Researcher: The target is a lipocalin-like domain-containing protein from Dyadobacter, possibly just one domain of it, and the binder is a nanobody.

Target sequence: MKKVISLISFTLLFGLTAFQCSDSDAEGEQRLCCAMPPCSDVASLSGTWRLVAYQNNVSGILDSDPDIEGRGVVFTFTDSGKDGKINGHTVANEIEGAYTISSACGLTIDTFGGTKVGEPGWSGKAWLASGATGSYKRNGNQLVLGFQNGEYRMIFKKQ

Starting nanobody: QLQLVESGGGLVQAGGSLRLSCTASGFSFVMGWFRQGPGKEREFVASITWFIGRTYYADSVKGRFTISRDNAKNTLYLQMNSLKSEDTAVYYCAAISRFMYPSATREESFDYWGKGTRVTVSS

This is the structural model for those sequences.
């Protein structure tokens, strides 16, 4: 009696709550759980976000910030309507740019630039490509960016 | 071929103010001002970025000079207040057209230059 209840309780906490509340991007959308995938809880990227990891889109393996006490990668997004501006820094470089958001959580990085001095490899992967198109997903204090033909998605936490 | 044309230079008494303008023929990621005084090497004064308007100032002008930019008109401004005789120089408008550059304050990063406008501060 108790053992069965305990197993069900653990399964329910693990499976149902994670499945309902925080399903990620495209893999969870129409194919698997029949739940409508939430595009984003807010149609805006606005906020200051620290990059915590890259996640491989196929394997799901995380490549986490190797220096969580360090300067890190911090981007501030500021949008009004469809148009937005980016400012912030990677570990070694100052950056800024512009982006456009569209329906269904569409994202285009219109321009991304700044200083370009040498920096750690993990931080260098955070450099966005001008002209890149993709999507965003925002849920509370988490922001996820993914780009077409990208090998990984970028996972940010709100600062 | 980005073209930069300065204006607004002239003679002014110490303690006075002057506003320089620079009209650009097109987009640039960073615009700035450099100056060259008599017998001196050209030095950085101030710069400003296109998208968020991030500003940089040489220590010698902080609090006295204000750089600004009207993106719609492709025009850069330098408001110079509390002018001193050591501010006497030819002032050059400069631009970085590339999205990737070593520094927003070092002369080597700027790939386009105006012909300059002379500012003379009389004591």
């Amino acid at each position: 009696m108790k053992k069965v209840i305990s197993l069900i309780s653990f399964t329910l906490l693990f499976g149902l709550t994670a499945f309902q509340c925080s399903d990620s991007d495209a893999e969870g959308e129409q194919r698997l759980c029949c739940a409508m995938p939430p595009c984003s809880d807010v149609a805006s990227l606005s906020g200051t976000w620290r990059l915590v990891a890259y996640q491989n889109n196929v394997s799901g393996i995380l490549d986490s910030d190797p220096d969580i006490e360090g300067r890190g990668v911090v981007f501030t997004f500021t949008d009004s309507g469809k148009d937005g501006k980016i400012n912030g820094h990677t570990v070694a470089n100052e950056i800024e740019g512009a982006y456009t958001i569209s329906s269904a959580c569409g994202l285009t990085i219109d321009t991304f630039g700044g200083t370009k001095v040498g920096e750690p490899g993990w931080s260098g992967k955070a450099w966005l490509a001008s002209g890149a198109t993709g999507s965003y997903k925002r849920n509370g204090n988490q922001l996820v960016l993914g780009f077409q033909n990208g090998e990984y998605r970028m996972i940010f936490k709100k600062q | 071929q980005l073209q930069l044309v300065e204006s607004g230079g002239g003679l002014v008494q110490a303690g006075g103010s002057l506003r320089l303008s620079c009209t650009a023929s097109g987009f640039s990621f960073v615009m700035g001002w450099f100056r060259q005084g008599p017998g001196k090497e050209r030095e950085f004064v101030a710069s400003i970025t296109w998208f968020i308007g991030r500003t940089y100032y040489a220590d010698s002008v902080k609090g006295r000079f204000t750089i600004s930019r009207d993106n719609a008109k492709n025009t850069l401004y330098l408001q110079m207040n509390s002018l001193k005789s050591e501010d006497t120089a030819v002032y050059y408008c400069a631009a970085i057209s590339r999205f990737m550059y070593p520094s927003a304050t070092r002369e080597e990063s700027f790939d386009y230059w105006g012909k300059g406008t002379r500012v003379t501060v009389s004591s």

Where is the site?

Modeller: It lies mostly on target strands, at Lys85 to Asn87, Glu94, Glu96 to Ala98 and Thr111 to Thr115, with Lys116, Val117 and Trp127 in loops. Numbering runs sequentially along each chain, without an antibody scheme. All structures and binding effects here are computed, and would take experiments to confirm.

Researcher: What happens on changing the binder's phenylalanine 99 to leucine?

Modeller: Phe99, in CDR3, rests against target Thr111 and forms a backbone-to-backbone hydrogen bond with Gly114. Predicted affinity increases, and this becomes the running best. Leucine makes the same contacts, so they don't explain the gain, though the ring appears unnecessary.

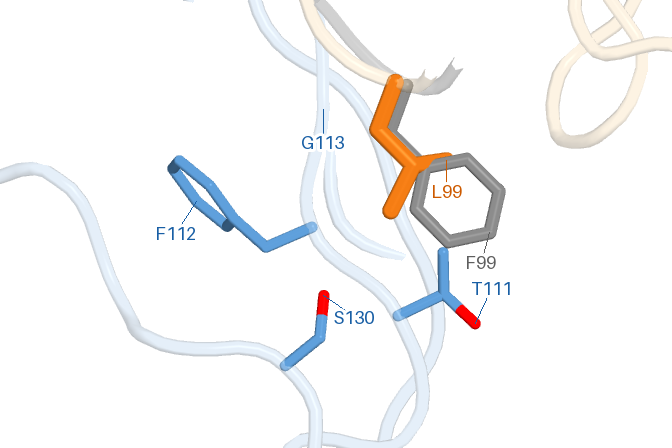
Phenylalanine 99 to leucine, with the old side chain gray, the new one orange, and target Thr111, Phe112, Gly113 and Ser130 blue. Throughout, dashed lines are the polar contacts of just the one model drawn; a bond that most other predictions lack is treated as absent in the text.

Researcher: Building on that, what about threonine 49 to arginine?

Modeller: Thr49, in CDR2, touches target Glu96 and hydrogen-bonds to it. Predicted affinity decreases sharply, so threonine stays. The variant has no reliable placement on the target. Arginine complements glutamate in charge, but is probably too long for this spot.

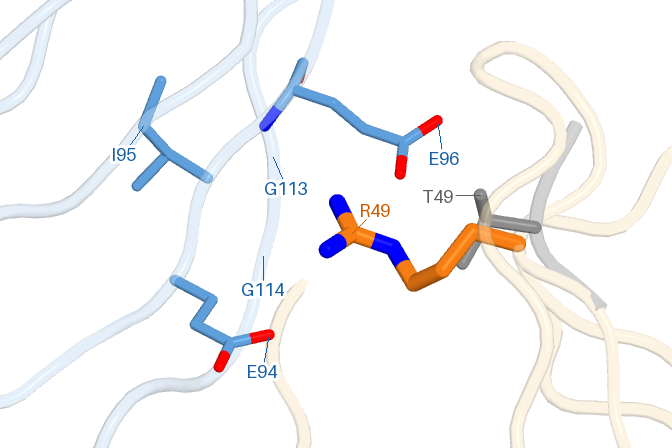
Threonine 49 to arginine, laid onto the earlier pose near target Glu94, Ile95 and Glu96.

Researcher: And tyrosine 101 to serine?

Modeller: Tyr101, in CDR3, lies against target Gly114 and Thr115, and its backbone pairs with those of Gly114 and Lys116. The replacement is predicted to diminish binding greatly and is dropped. No dependable pose emerges. Serine could make the same backbone bonds, so the ring's packing may be what holds them in register.

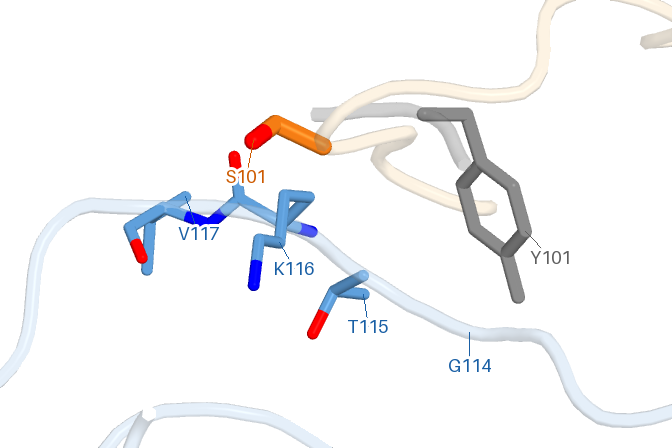
Tyrosine 101 to serine, overlaid on the earlier pose beside target Gly114, Thr115, Lys116 and Val117.

Researcher: How does arginine 54 to histidine fare?

Modeller: In the running best, this CDR2 arginine forms salt bridges with target Glu94 and Glu96 and a hydrogen bond to the Ile95 backbone. Predicted affinity is much lower with histidine, so arginine remains. The pose is uncertain, but a shorter, mostly neutral ring presumably cannot reproduce those interactions.

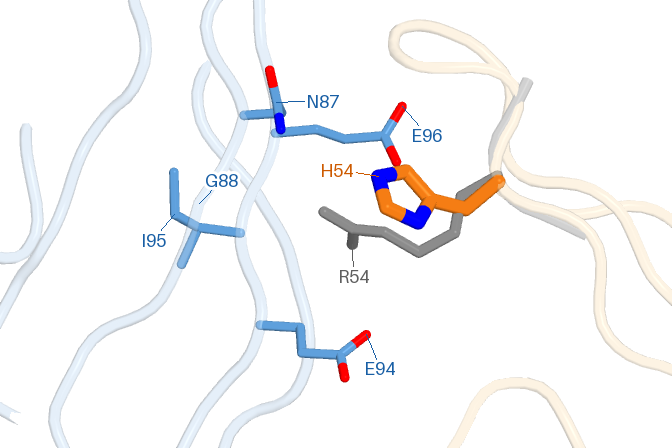
Arginine 54 to histidine, superimposed on the earlier pose near target Asn87, Glu94, Ile95 and Glu96.

Researcher: What about phenylalanine 29 to glutamine, in CDR1?

Modeller: Phe29 covers target Glu96, Gly113 and Gly114. This step is expected to reduce affinity substantially and is not kept. The model cannot place the variant with confidence. Glycines leave a strand's backbone exposed, and a flat ring likely suits that surface better than a flexible amide.

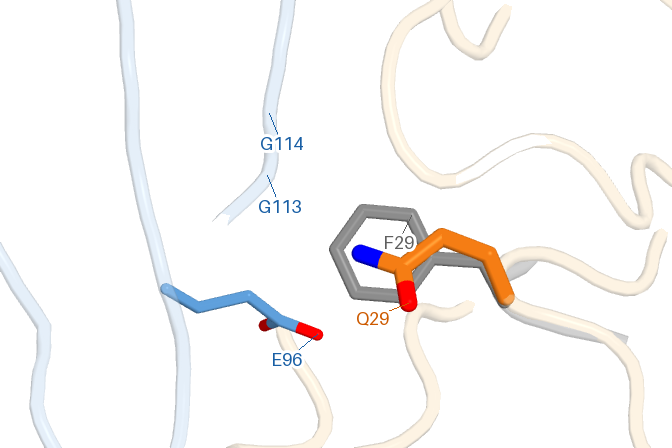
Phenylalanine 29 to glutamine, with target Glu96, Gly113 and Gly114.

Researcher: What does threonine 49 to glutamine do?

Modeller: Thr49 still sits against target Glu96 and bonds to it. The variant is far inferior by the score and is set aside, with no trustworthy pose. Glutamine can donate hydrogen bonds too, which suggests that the donor's position matters.

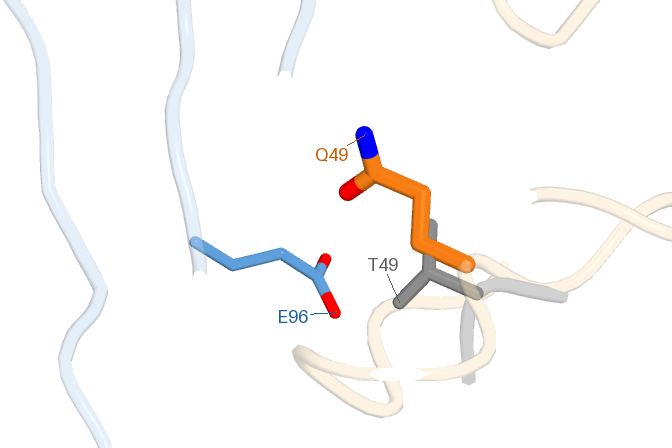
Threonine 49 to glutamine, laid onto the earlier pose by target Glu96.

Researcher: And phenylalanine 51 to leucine?

Modeller: Phe51, in CDR2, contacts target Glu96, Gly97, Ala98 and Thr111, while its backbone hydrogen-bonds to Lys85 and Glu96. Predicted affinity is essentially unchanged, and the running best stands. Leucine gives up the Ala98 contact and the Lys85 bond, while binder Arg54 gains a bond to target Asn87. A smaller hydrophobic group seems adequate here.

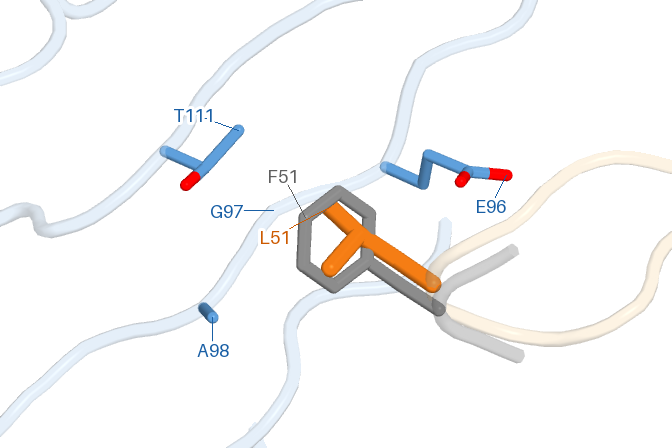
Phenylalanine 51 to leucine, with target Glu96, Gly97, Ala98 and Thr111.

Researcher: How about phenylalanine 51 to asparagine?

Modeller: This replaces the same ring, over target Glu96 to Ala98 and Thr111. Predicted affinity decreases steeply, and the replacement is discarded. There is no reliable pose to inspect, but asparagine is close to leucine in size, so its polarity is the likely problem.

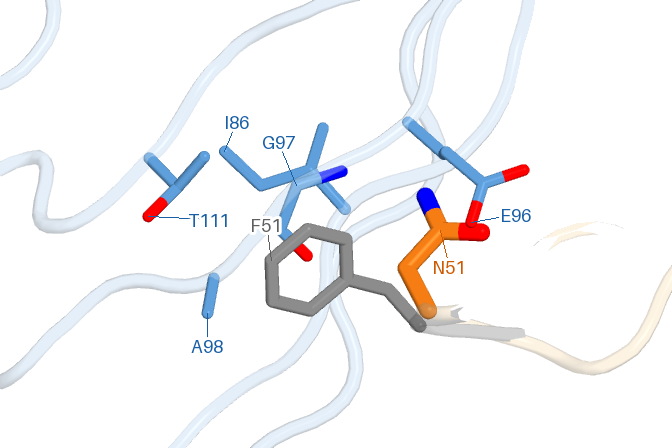
Phenylalanine 51 to asparagine, overlaid on the earlier pose near target Glu96, Gly97, Ala98 and Thr111.

Researcher: And phenylalanine 51 to isoleucine?

Modeller: Again the starting point is Phe51 on that patch around target Gly97. Predicted affinity is higher, so Ile51 joins Leu99 in the running best. Isoleucine loses target Ala98 but keeps the backbone bonds and adds packing against Lys85. Binder Arg54 also bonds to target Asn87, but it does so with Leu51 too, so the fit against Lys85 is the likelier explanation.

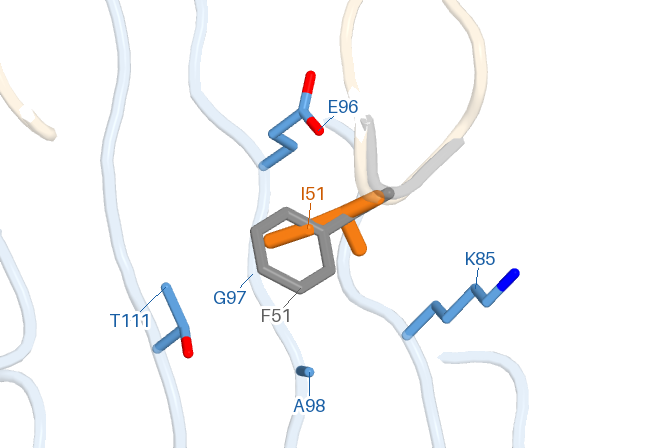
Phenylalanine 51 to isoleucine, with target Lys85, Glu96, Gly97, Ala98 and Thr111.

Researcher: Next door, what comes of isoleucine 52 to serine?

Modeller: Ile52 nestles against target Lys85, Asn87 and Glu96, with its backbone bonded to Glu96. Serine is predicted to diminish binding severely, so isoleucine stays. Serine keeps the backbone bond and adds a hydrogen bond to Glu96, and binder Phe29 reaches target Thr111, but position 52 no longer touches Lys85. The added bond apparently cannot repay the lost hydrophobic bulk.

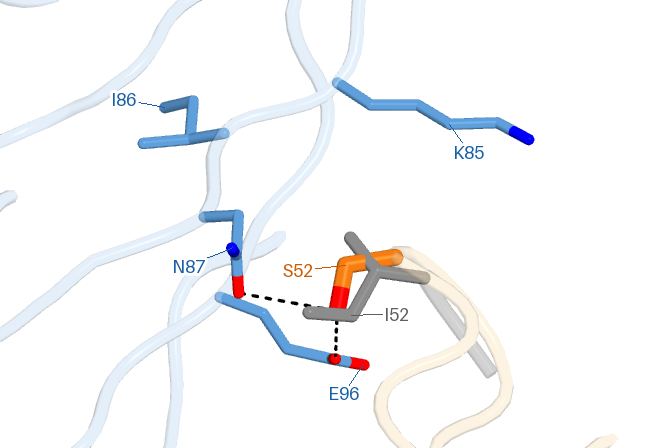
Isoleucine 52 to serine, with target Lys85, Ile86, Asn87 and Glu96.

Researcher: What about arginine 54 to leucine?

Modeller: Arg54 now hydrogen-bonds to target Asn87 and the Ile95 backbone. With leucine, predicted affinity is far lower, and arginine is retained. The binding geometry is unresolved, though a side chain unable to hydrogen-bond plausibly suits this polar patch poorly.

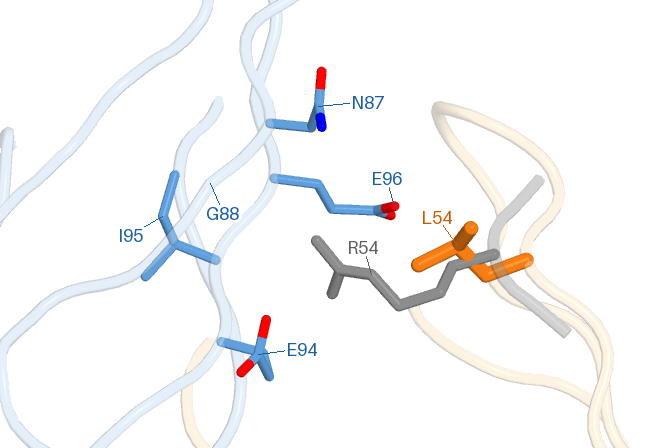
Arginine 54 to leucine, with target Asn87, Glu94, Ile95 and Glu96.

Researcher: And isoleucine 52 to asparagine?

Modeller: Ile52 is still lodged against target Lys85, Asn87 and Glu96. This step is expected to reduce affinity greatly and is not carried forward. It yields no convincing pose. Together with serine, it suggests that position 52 needs nonpolar surface to meet the carbon portions of those polar residues.

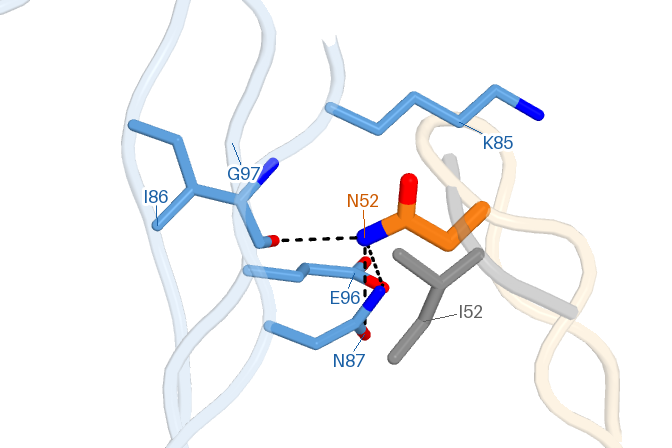
Isoleucine 52 to asparagine, with target Lys85, Asn87 and Glu96.

Researcher: How does threonine 49 to histidine compare?

Modeller: It removes the hydroxyl group next to target Glu96. By the score it is far inferior to the running best, which stands. Its placement is uncertain, and the ring may simply be too bulky.

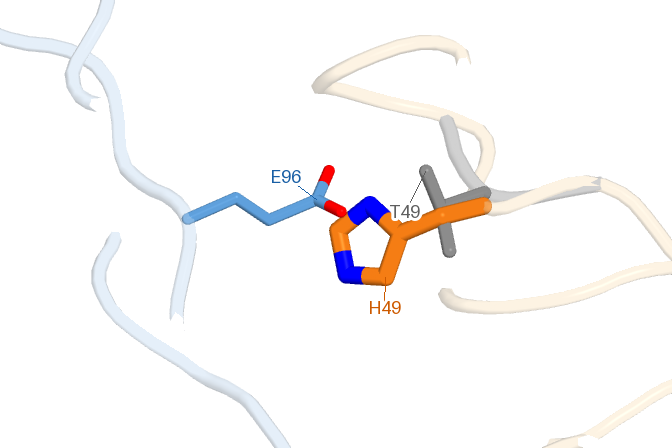
Threonine 49 to histidine, superimposed on the earlier pose beside target Glu96.

Researcher: And threonine 49 to asparagine?

Modeller: The same bond and packing with target Glu96 are involved. Predicted affinity decreases markedly, so Thr49 remains. No clear pose results. Even a small amide seems unable to copy the geometry of threonine's branched, hydroxyl-bearing side chain.

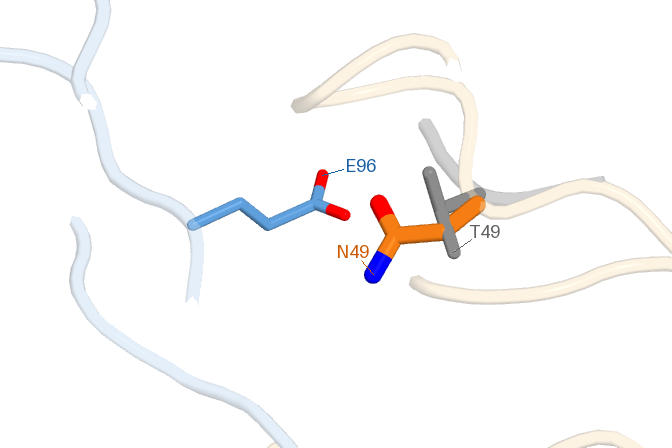
Threonine 49 to asparagine, laid onto the earlier pose next to target Glu96.

Researcher: What follows from arginine 54 to asparagine?

Modeller: Arg54 links target Asn87 and the Ile95 backbone. Predicted affinity is lower, though by less than with histidine or leucine, and arginine stays. Asparagine holds the Asn87 bond but loses Ile95, while binder Ile52 picks up target Ile86. It probably supplies part of arginine's hydrogen bonding without the reach.

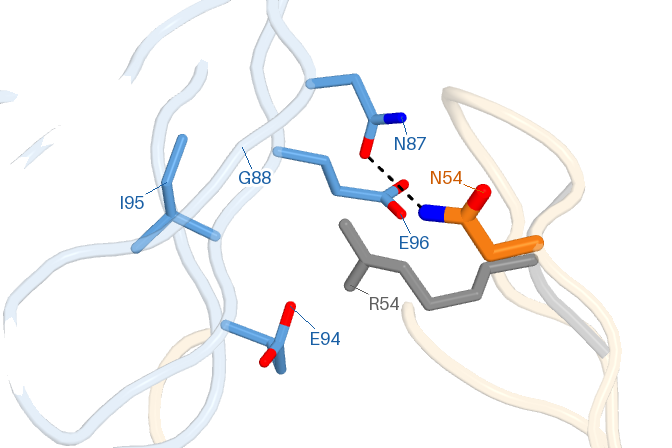
Arginine 54 to asparagine, with target Asn87, Glu94, Ile95 and Glu96.

Researcher: Back in CDR3, what about leucine 99 to serine?

Modeller: Leu99 leans on target Thr111 and pairs with the Gly114 backbone. Serine is predicted to boost binding and enters the running best. Only the backbone bond persists at this position. Elsewhere, binder Phe29 and Thr49 stop packing against target Glu96, and binder Arg69 approaches the similarly charged target Lys85. These changes don't account for the gain, but they suggest that position 99 works mainly through its backbone.

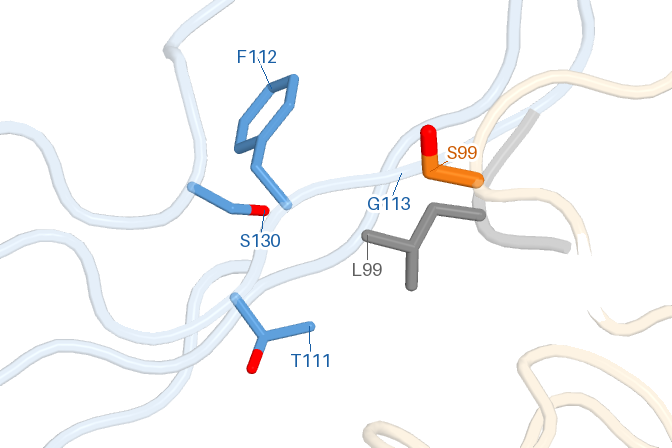
Leucine 99 to serine, with target Thr111, Phe112, Gly113 and Ser130.

Researcher: On that design, how does threonine 49 to lysine do?

Modeller: Thr49 now has just its hydrogen bond to target Glu96. Predicted affinity is much lower, and lysine is rejected. It touches Glu96 without bonding to it, and binder Ile51 loses contact with target Thr111. The longer side chain may push the loop out of position.

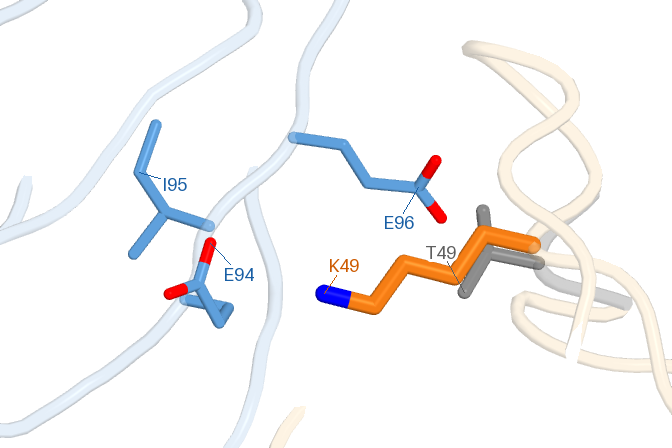
Threonine 49 to lysine, with target Glu94, Ile95 and Glu96.

Researcher: And phenylalanine 29 to isoleucine?

Modeller: Phe29 now spans target Thr111, Phe112 and Gly113. The replacement is expected to reduce affinity sharply, so the ring stays. Isoleucine loses those contacts and only grazes Glu96. Taken with glutamine, this implies that the broad, flat shape matters beyond hydrophobicity alone.

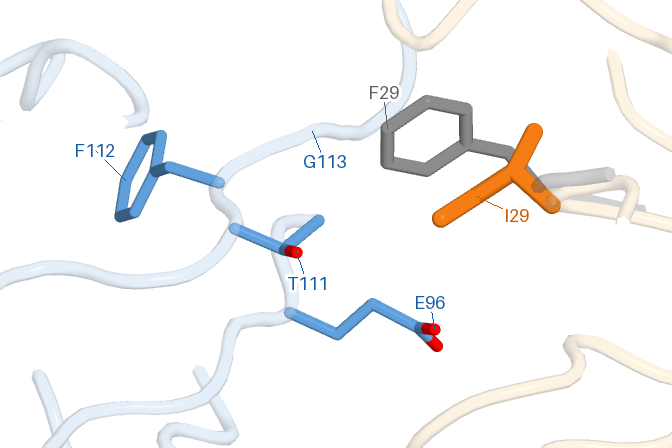
Phenylalanine 29 to isoleucine, with target Glu96, Thr111, Phe112 and Gly113.

Researcher: Which design is best overall?

Modeller: The one carrying phenylalanine 51 to isoleucine and phenylalanine 99 to serine, the latter by way of leucine. Its predicted affinity is far higher than the starting design's, and its interface is modelled with confidence.

Its sequence: QLQLVESGGGLVQAGGSLRLSCTASGFSFVMGWFRQGPGKEREFVASITWIIGRTYYADSVKGRFTISRDNAKNTLYLQMNSLKSEDTAVYYCAAISRSMYPSATREESFDYWGKGTRVTVSS

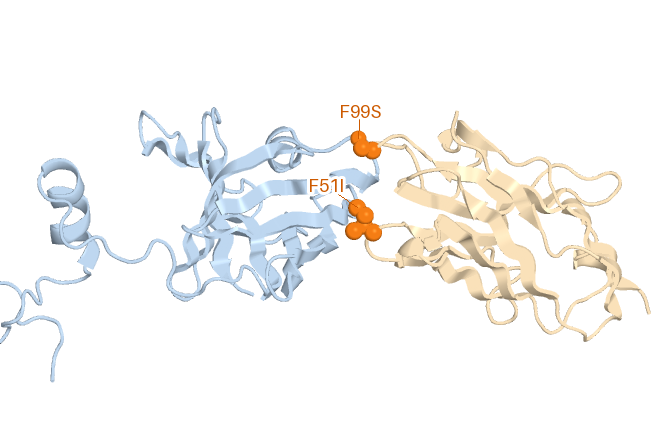
The whole final complex, with the target pale blue, the binder pale orange, and the changed side chains, Ile51 and Ser99, as orange spheres.

Researcher: So what does this target want from a binder?

Modeller: The predictions favor a CDR2 gathered around target Glu96, with threonine at binder position 49 for a closely fitted hydrogen bond, and hydrophobic side chains at 51 and 52, where isoleucine is the best tried. They also favor arginine at 54, although it makes no evident contact in the final model, leaving its role uncertain.

Along target Thr111 to Lys116, they favor aromatic rings at binder positions 29 and 101, and backbone pairing through 99 and 101, with a small serine preferred at 99. Binder Met100 rests on target Lys116 and Trp127, but no replacement tests it.

They argue against larger side chains at 49, even positive ones facing the glutamate, polar ones at 51 or 52, shorter ones at 54, and removing the ring at 29 or 101.